The starting design is a 119-residue nanobody set against a TIGR04255 family protein from the Terrabacteria group, possibly a single domain of it. All structures and binding effects here are inferred by computation, not observed. Numbering is sequential along each chain, rather than by an antibody scheme.

Target: MGRTYTHPPIVEAVCEFRLSPETQWDLAIPGLLYETLRDRFPHRESRLLPELGIEQSQEGIRQEIRTSERILFFAEDRRMFIQVGPRLIAVNCLKPYPTWTQFKPIIAQTWQSLINTVVVKGIDRIGLRYINQINLA

Starting design: QVQLVESGGGLVQAGGTLKLSCAASGSLSSFNYLAWYRQAPGKQRELVASILFDFLDSYADSVKGRFTISKDNAENTLYLRMNSLKPEDTAVYYCKASLTSSNRSYTYWGQGTQVTVSS

The predicted pose of the binder on its target:
Amino acid sequence: MGRTYTHPPIVEAVCEFRLSPETQWDLAIPGLLYETLRDRFPHRESRLLPELGIEQSQEGIRQEIRTSERILFFAEDRRMFIQVGPRLIAVNCLKPYPTWTQFKPIIAQTWQSLINTVVVKGIDRIGLRYINQINLA
Amino acid sequence: QVQLVESGGGLVQAGGTLKLSCAASGSLSSFNYLAWYRQAPGKQRELVASILFDFLDSYADSVKGRFTISKDNAENTLYLRMNSLKPEDTAVYYCKASLTSSNRSYTYWGQGTQVTVSS
Repeated sequence: MGRTYTHPPIVEAVCEFRLSPETQWDLAIPGLLYETLRDRFPHRESRLLPELGIEQSQEGIRQEIRTSERILFFAEDRRMFIQVGPRLIAVNCLKPYPTWTQFKPIIAQTWQSLINTVVVKGIDRIGLRYINQINLA
Repeated sequence: QVQLVESGGGLVQAGGTLKLSCAASGSLSSFNYLAWYRQAPGKQRELVASILFDFLDSYADSVKGRFTISKDNAENTLYLRMNSLKPEDTAVYYCKASLTSSNRSYTYWGQGTQVTVSS
């Protein structure tokens, strides 16, 4: 079951960048990312998070279950947070959800922090999950 | 299922220009990730340029200032304009489109177009 957004509080606004395996990623990277993001996201926590994904491509359907450590950078109100894992960065927002106009600058800041920190060799997955998908504009 | 078909490759002298096209059978505006990758013989496929969420353009360092990614939603076509071509740009170029809806991710690749840059 990959869907977790059925009751409040639901993480409904998520933008995820999963980098290709060729991208070099070491233990210093989360700290370097934090230094560029901490003005907006000052509070750090570590968590172990399971993940289920379903991918469909010209090569078929692939289902993955992964458990990985995440470092979370929370905004002061703890409504918005950044997730960082091995070759993974995501922007998350709980209710009330931002409009696309509000979300874009945060995505752009996060992406810019990433490319200034890591030589991105490729992107395996980029995801945007947003309030009932009606407001993806 | 979306099909991607690249065209515009060929043989060109160093310093020349090519414009690659990637025609999509579906609406390009539906994809949140559009990219050009390339693969030279004996090397790993590498990211060249990308458009993320229709507003973030990104380029590999080796092509910055020389290549431009763009798209035309009315024509459902992704483009790569390549200026000041070098022999090192010789590769098969692939377009890629990805869409994420809910917890599902859909990824499509073209079959590739050969670019050969002579010295």

The binder's CDR2 residues Leu52, Phe53, Phe55 and Leu56 lie against a largely hydrophobic target surface, where strand residues Phe17 and Ile126 meet helix residues Trp100, Ile107 and Trp111. Binder Tyr33 touches target Ile123 and Ile126, while CDR3 hydrogen-bonds to the target's backbone at Ile126, Ile54 and Gln56. Each candidate is made from, and compared with, the best design so far, called the template.

With Leu52Val, Ser102Glu and Tyr106Ile, is predicted binding tightened or loosened? Tightened, by the look of it. The binder settles differently: the shorter Val52 keeps target Trp111 and Ile126 but gives up Phe17, which binder Leu56 picks up. Glu102 gains a backbone hydrogen bond to target Arg125, while Ile106 loses the tyrosine's contact with target Gln56. No single edit can be credited, and all three enter the template.

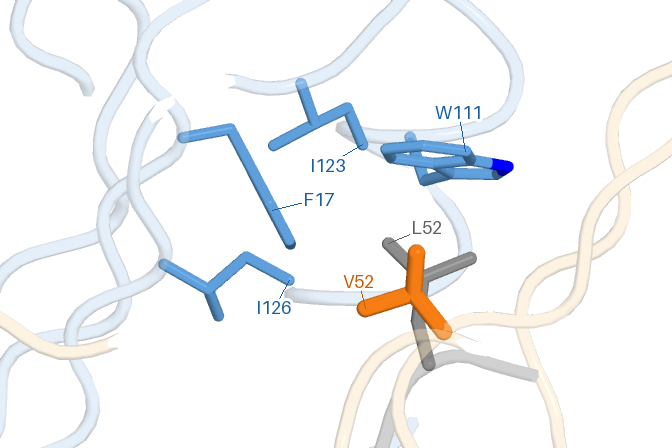
Leu52Val beside target Phe17, Trp111, Ile123 and Ile126, with the old side chain gray, the new one orange and target residues blue. In every panel, a dashed line is a polar contact in that particular model; the text follows the consensus of the predictions, so the two can differ.

Does a candidate with Phe55Val and Asp57Asn at least match the template? No, it is predicted to fall far short, and cannot be placed reliably. Phe55 spans target Trp100, Lys104, Ile107 and Ala108, a reach valine probably lacks. Asp57 bonds to target Trp111 through its backbone, which asparagine shares, so position 55 is the likelier cause.

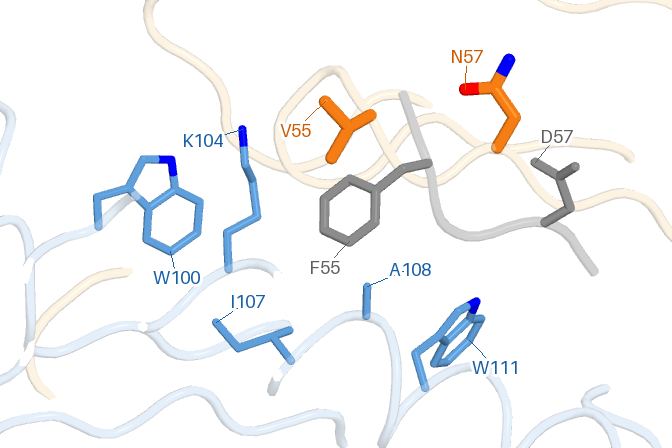
Phe55Val and Asp57Asn with target Trp100, Lys104, Ile107, Ala108 and Trp111.

Do Tyr33Asp and Ser101Pro improve or worsen modelled binding? They worsen it greatly. The binder shifts, and Asp33 trades target Ile123 for Ile126, putting a charge against a hydrophobic side chain. Pro101 loses serine's backbone hydrogen bond to target Arg125. Either could be costly.

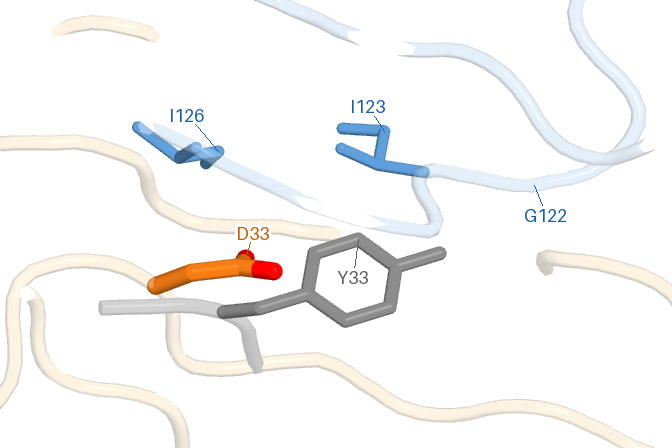
Tyr33Asp near target Gly122, Ile123 and Ile126.

How do Asn32Thr and Leu56Tyr alter the predicted interaction? It is sharply diminished, with no dependable arrangement found. In the template, CDR1's Asn32 touches target Ile126, and Leu56 nestles among target Phe17, Ile107, Ala108 and Trp111. Tyrosine may be too bulky for that space.

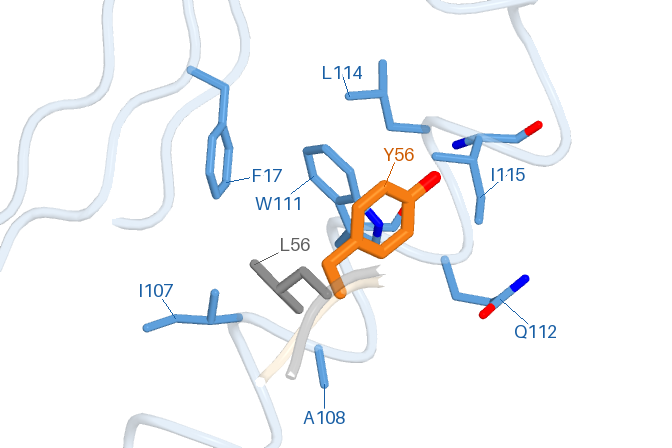
Leu56Tyr overlaid on the template's pose, amid target Phe17, Ile107, Ala108 and Trp111.

With Tyr33Leu and Glu102Thr, is binding expected to tighten or loosen? It appears to loosen. Leu33 still meets target Ile123, and Thr102 keeps the backbone bond to target Arg125 while adding contact with Glu16. Binder Thr100 loses a hydrogen bond to target Asp124, but contacts are gained elsewhere, leaving the decline unexplained.

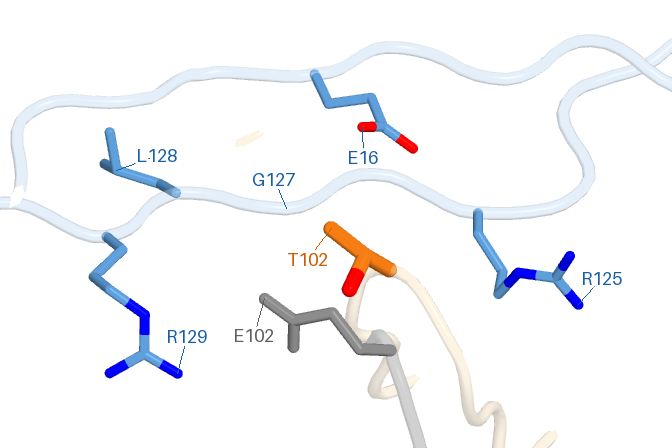
Glu102Thr near target Glu16, Arg125 and Arg129.

Is a candidate with Tyr33Lys, Ser101Thr and Glu102Arg at least as good as the template? No, it is predicted to be far weaker, and its placement is uncertain. Lysine brings charge to the position facing target Ile123, and Arg102 may be repelled by target Arg125 and Arg129.

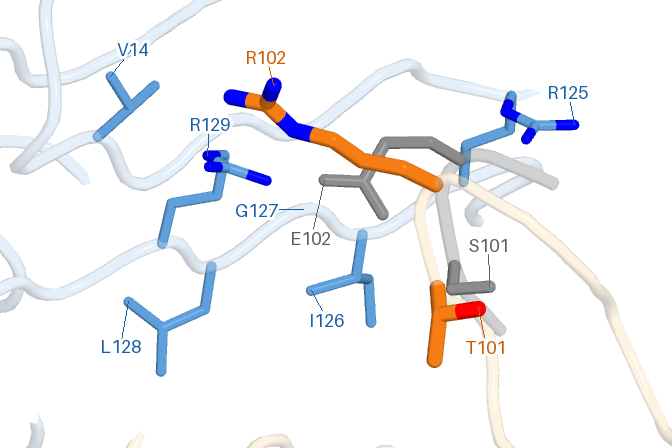
Glu102Arg and Ser101Thr overlaid on the template's pose, near target Arg125, Ile126 and Arg129.

Do Tyr33Met, Val52Leu and Leu56Val help or harm predicted binding? They harm it badly. Met33 adds target Ile126 and Leu52 regains Phe17, but the shorter Val56 loses target Phe17 and Ile107. The binder moves, and Asp57's bond to target Trp111 disappears. Extra bulk at 52 apparently cannot replace leucine's reach at 56, though Met33 may contribute.

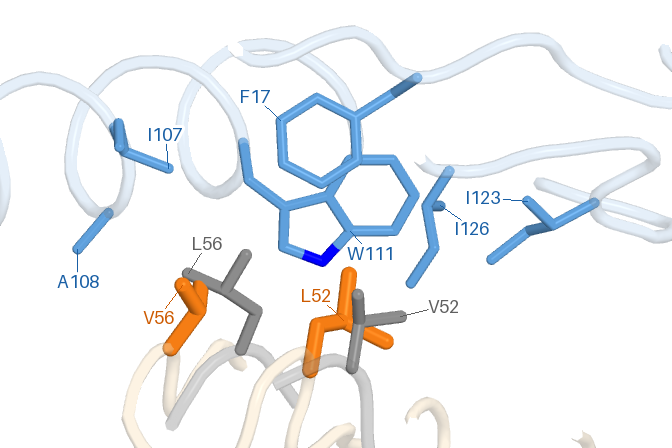
Val52Leu and Leu56Val with target Phe17, Ile107, Trp111 and Ile126.

What do Phe53Leu and Ser58Asn do to the modelled interaction? They enhance it. Leu53 keeps target Phe17 and Ile126 while releasing Cys15 and Leu128, and Asn58 rests against target Ile115, which serine only grazed. A closer fit may matter more than broad coverage, though the edits are not tested separately. Both join the template, in which Glu102 now forms a salt bridge with target Arg129.

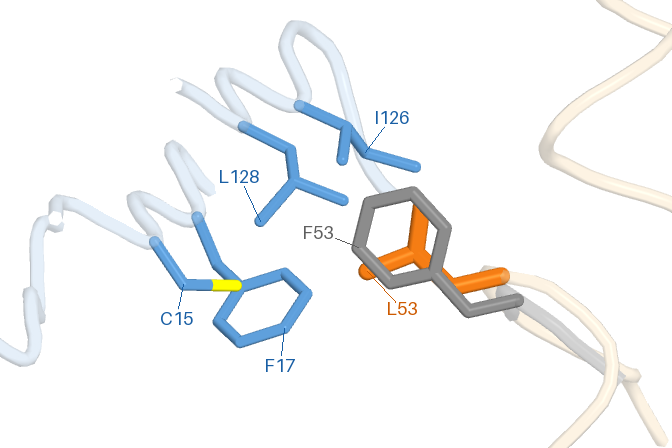
Phe53Leu beside target Cys15, Phe17, Ile126 and Leu128.

With Phe55Gln and Leu56Tyr, does predicted binding tighten or loosen? It loosens drastically, and no credible complex emerges. Polar glutamine replaces the ring lying against target Trp100 and Ile107, while tyrosine may again crowd the space by target Phe17 and Trp111.

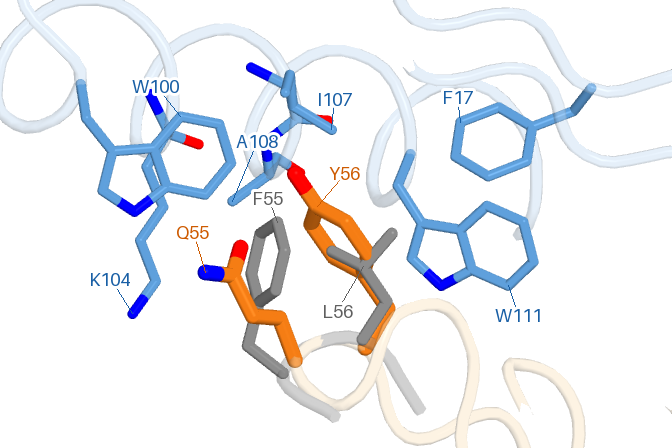
Phe55Gln and Leu56Tyr overlaid on the template's pose, with target Phe17, Trp100, Ile107 and Trp111.

Does a candidate with Leu56Tyr and Glu102His hold the template's level? No, it falls far below in prediction, again without a trustworthy placement. Histidine gives up the negative charge paired with target Arg129, but Tyr56 is the stronger suspect, since every candidate carrying it behaves this way.

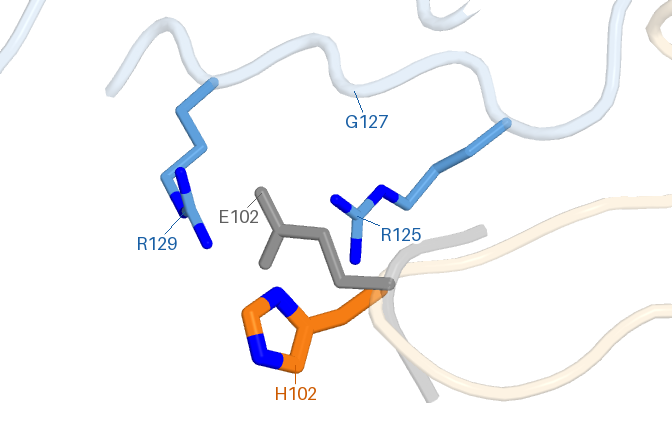
Glu102His overlaid on the template's pose, near target Arg125, Gly127 and Arg129.

Do Thr100Ser, Ser101Thr and Glu102Asp improve or worsen predicted binding? Neither; they look neutral, and the template stays. Ser100 still hydrogen-bonds to target Ile126, now backbone to backbone, and position 101 remains peripheral. Asp102 keeps the salt bridge to target Arg129, though it sits near the like charge of target Glu16.

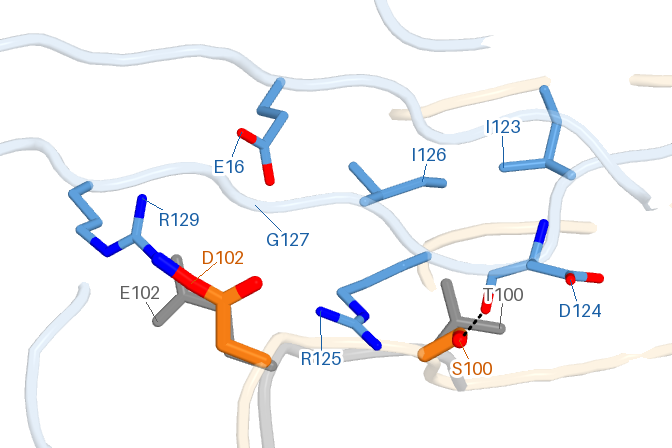
Glu102Asp and Thr100Ser with target Glu16, Arg125, Ile126 and Arg129.

How do Asn32Met, Phe55Asp and Glu102Lys change the computed interaction? It is diminished. Met32 adds target Leu128, and Asp55 swaps phenylalanine's broad packing for a salt bridge with target Lys104. Lys102 finds no lasting partner. The binder repositions, with Leu53 and Leu56 both leaving target Phe17, so the new ion pair seems poor compensation for lost hydrophobic contact.

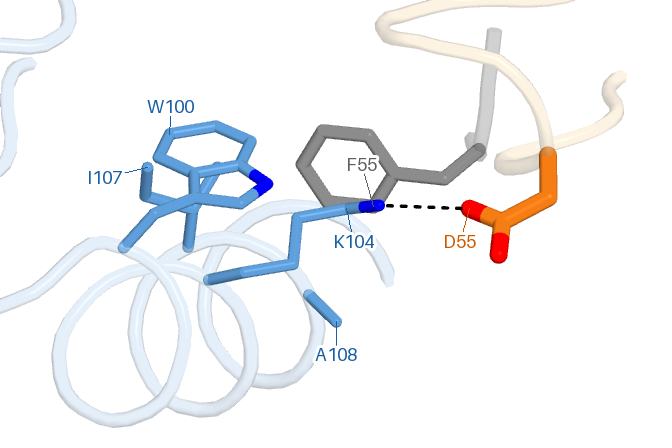
Phe55Asp beside target Trp100, Lys104, Ile107 and Ala108.

With Thr100Ser and Glu102Gly, is predicted binding tighter or looser? Seemingly neither, so the template is kept. Ser100 preserves threonine's contact with target Arg125 and its bond to the Ile126 backbone. Glycine removes the salt bridge to target Arg129, suggesting that this pairing contributes little.

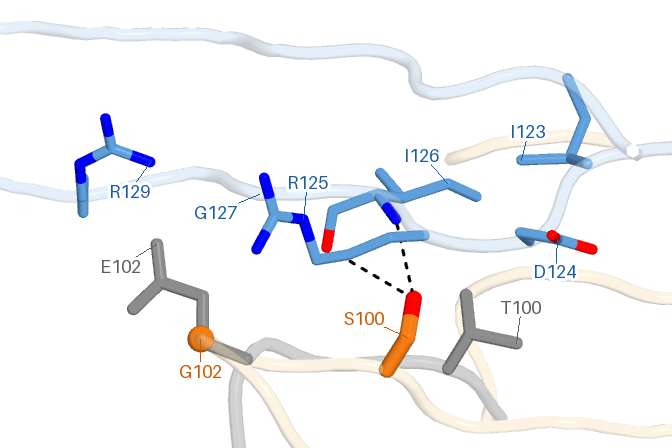
Thr100Ser and Glu102Gly near target Arg125, Ile126 and Arg129.

Does a candidate with Val52Met and Glu102Ser measure up to the template? No, its predicted binding falls short. Met52 adds target Ile123 to valine's partners, but binder Asp57 and Asn58 lose target Trp111 and Ile115, respectively. Ser102 exchanges the salt bridge for a backbone bond to target Arg125. Since glycine was tolerated there, the longer methionine displacing its neighbors is the likelier explanation.

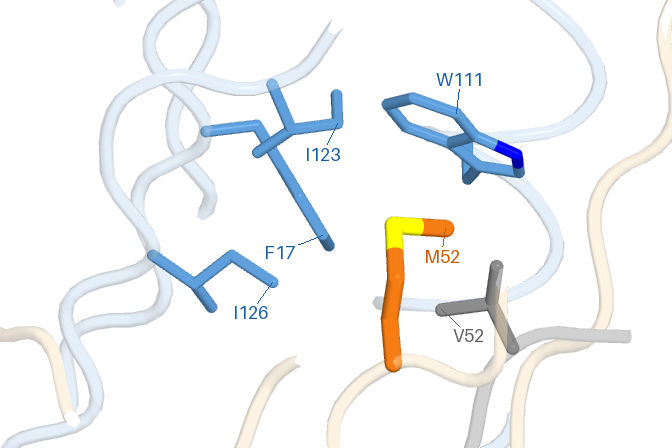
Val52Met among target Phe17, Trp111, Ile123 and Ile126.

Do Tyr33Gly and Leu53Phe raise or lower predicted affinity? They lower it steeply. Glycine leaves nothing to meet target Ile123. Phe53 regains target Cys15 and Leu128, but as the binder shifts, both it and Val52 lose target Phe17. Earlier templates accommodate Phe53, so the missing tyrosine probably accounts for much of the drop.

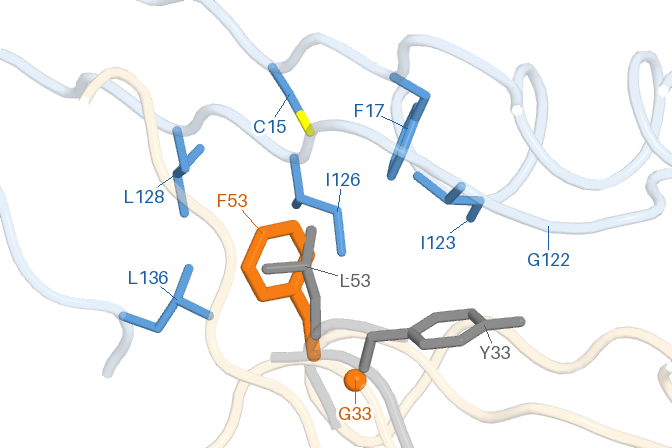
Leu53Phe and Tyr33Gly with target Cys15, Phe17, Ile123, Ile126 and Leu128.

How do Asn32Val, Asn58Tyr and Thr100Ala affect the modelled interaction? They weaken it. Val32 keeps target Ile126, and Tyr58 retains target Ile115 while adding contact and a hydrogen bond with Val120. However, Ala100 loses the bond to target Ile126, and binder Leu56 slips off target Phe17. These losses may outweigh the gains.

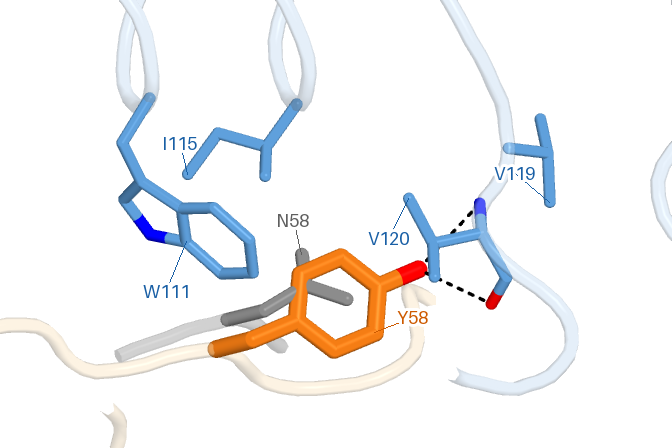
Asn58Tyr near target Trp111, Ile115 and Val120.

The best design carries Leu52Val, Phe53Leu, Ser58Asn, Ser102Glu and Tyr106Ile. It is predicted to bind far better than the starting design, with a confidently modelled interface.

Final design: QVQLVESGGGLVQAGGTLKLSCAASGSLSSFNYLAWYRQAPGKQRELVASIVLDFLDNYADSVKGRFTISKDNAENTLYLRMNSLKPEDTAVYYCKASLTSENRSITYWGQGTQVTVSS

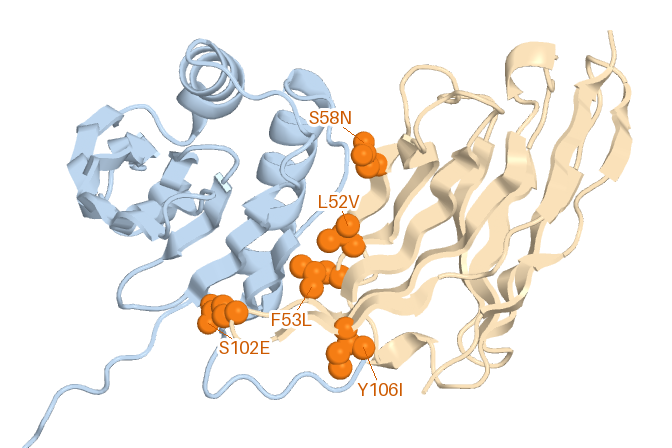
The final complex, with the target pale blue, the binder pale orange and side chains changed from the start as orange spheres.

The predictions favor a closely fitted hydrophobic CDR2: compact Val52 and Leu53 against target Phe17 and Ile126, aromatic Phe55 across target Trp100, Lys104 and Ile107, and Leu56 between target Phe17 and Trp111. Around this core, they favor Tyr33 on target Ile123, Asn58 by target Ile115, and threonine or serine at 100 bonding to the target's Ile126 backbone. Position 102 accepts an acid or glycine.

Although every edit is tested alongside others, the pattern argues against replacing Tyr33, enlarging position 52, making 55 small or polar, putting tyrosine or valine at 56, or placing positive charge at 102. Added contacts bring no predicted gain when the core's fit is disturbed.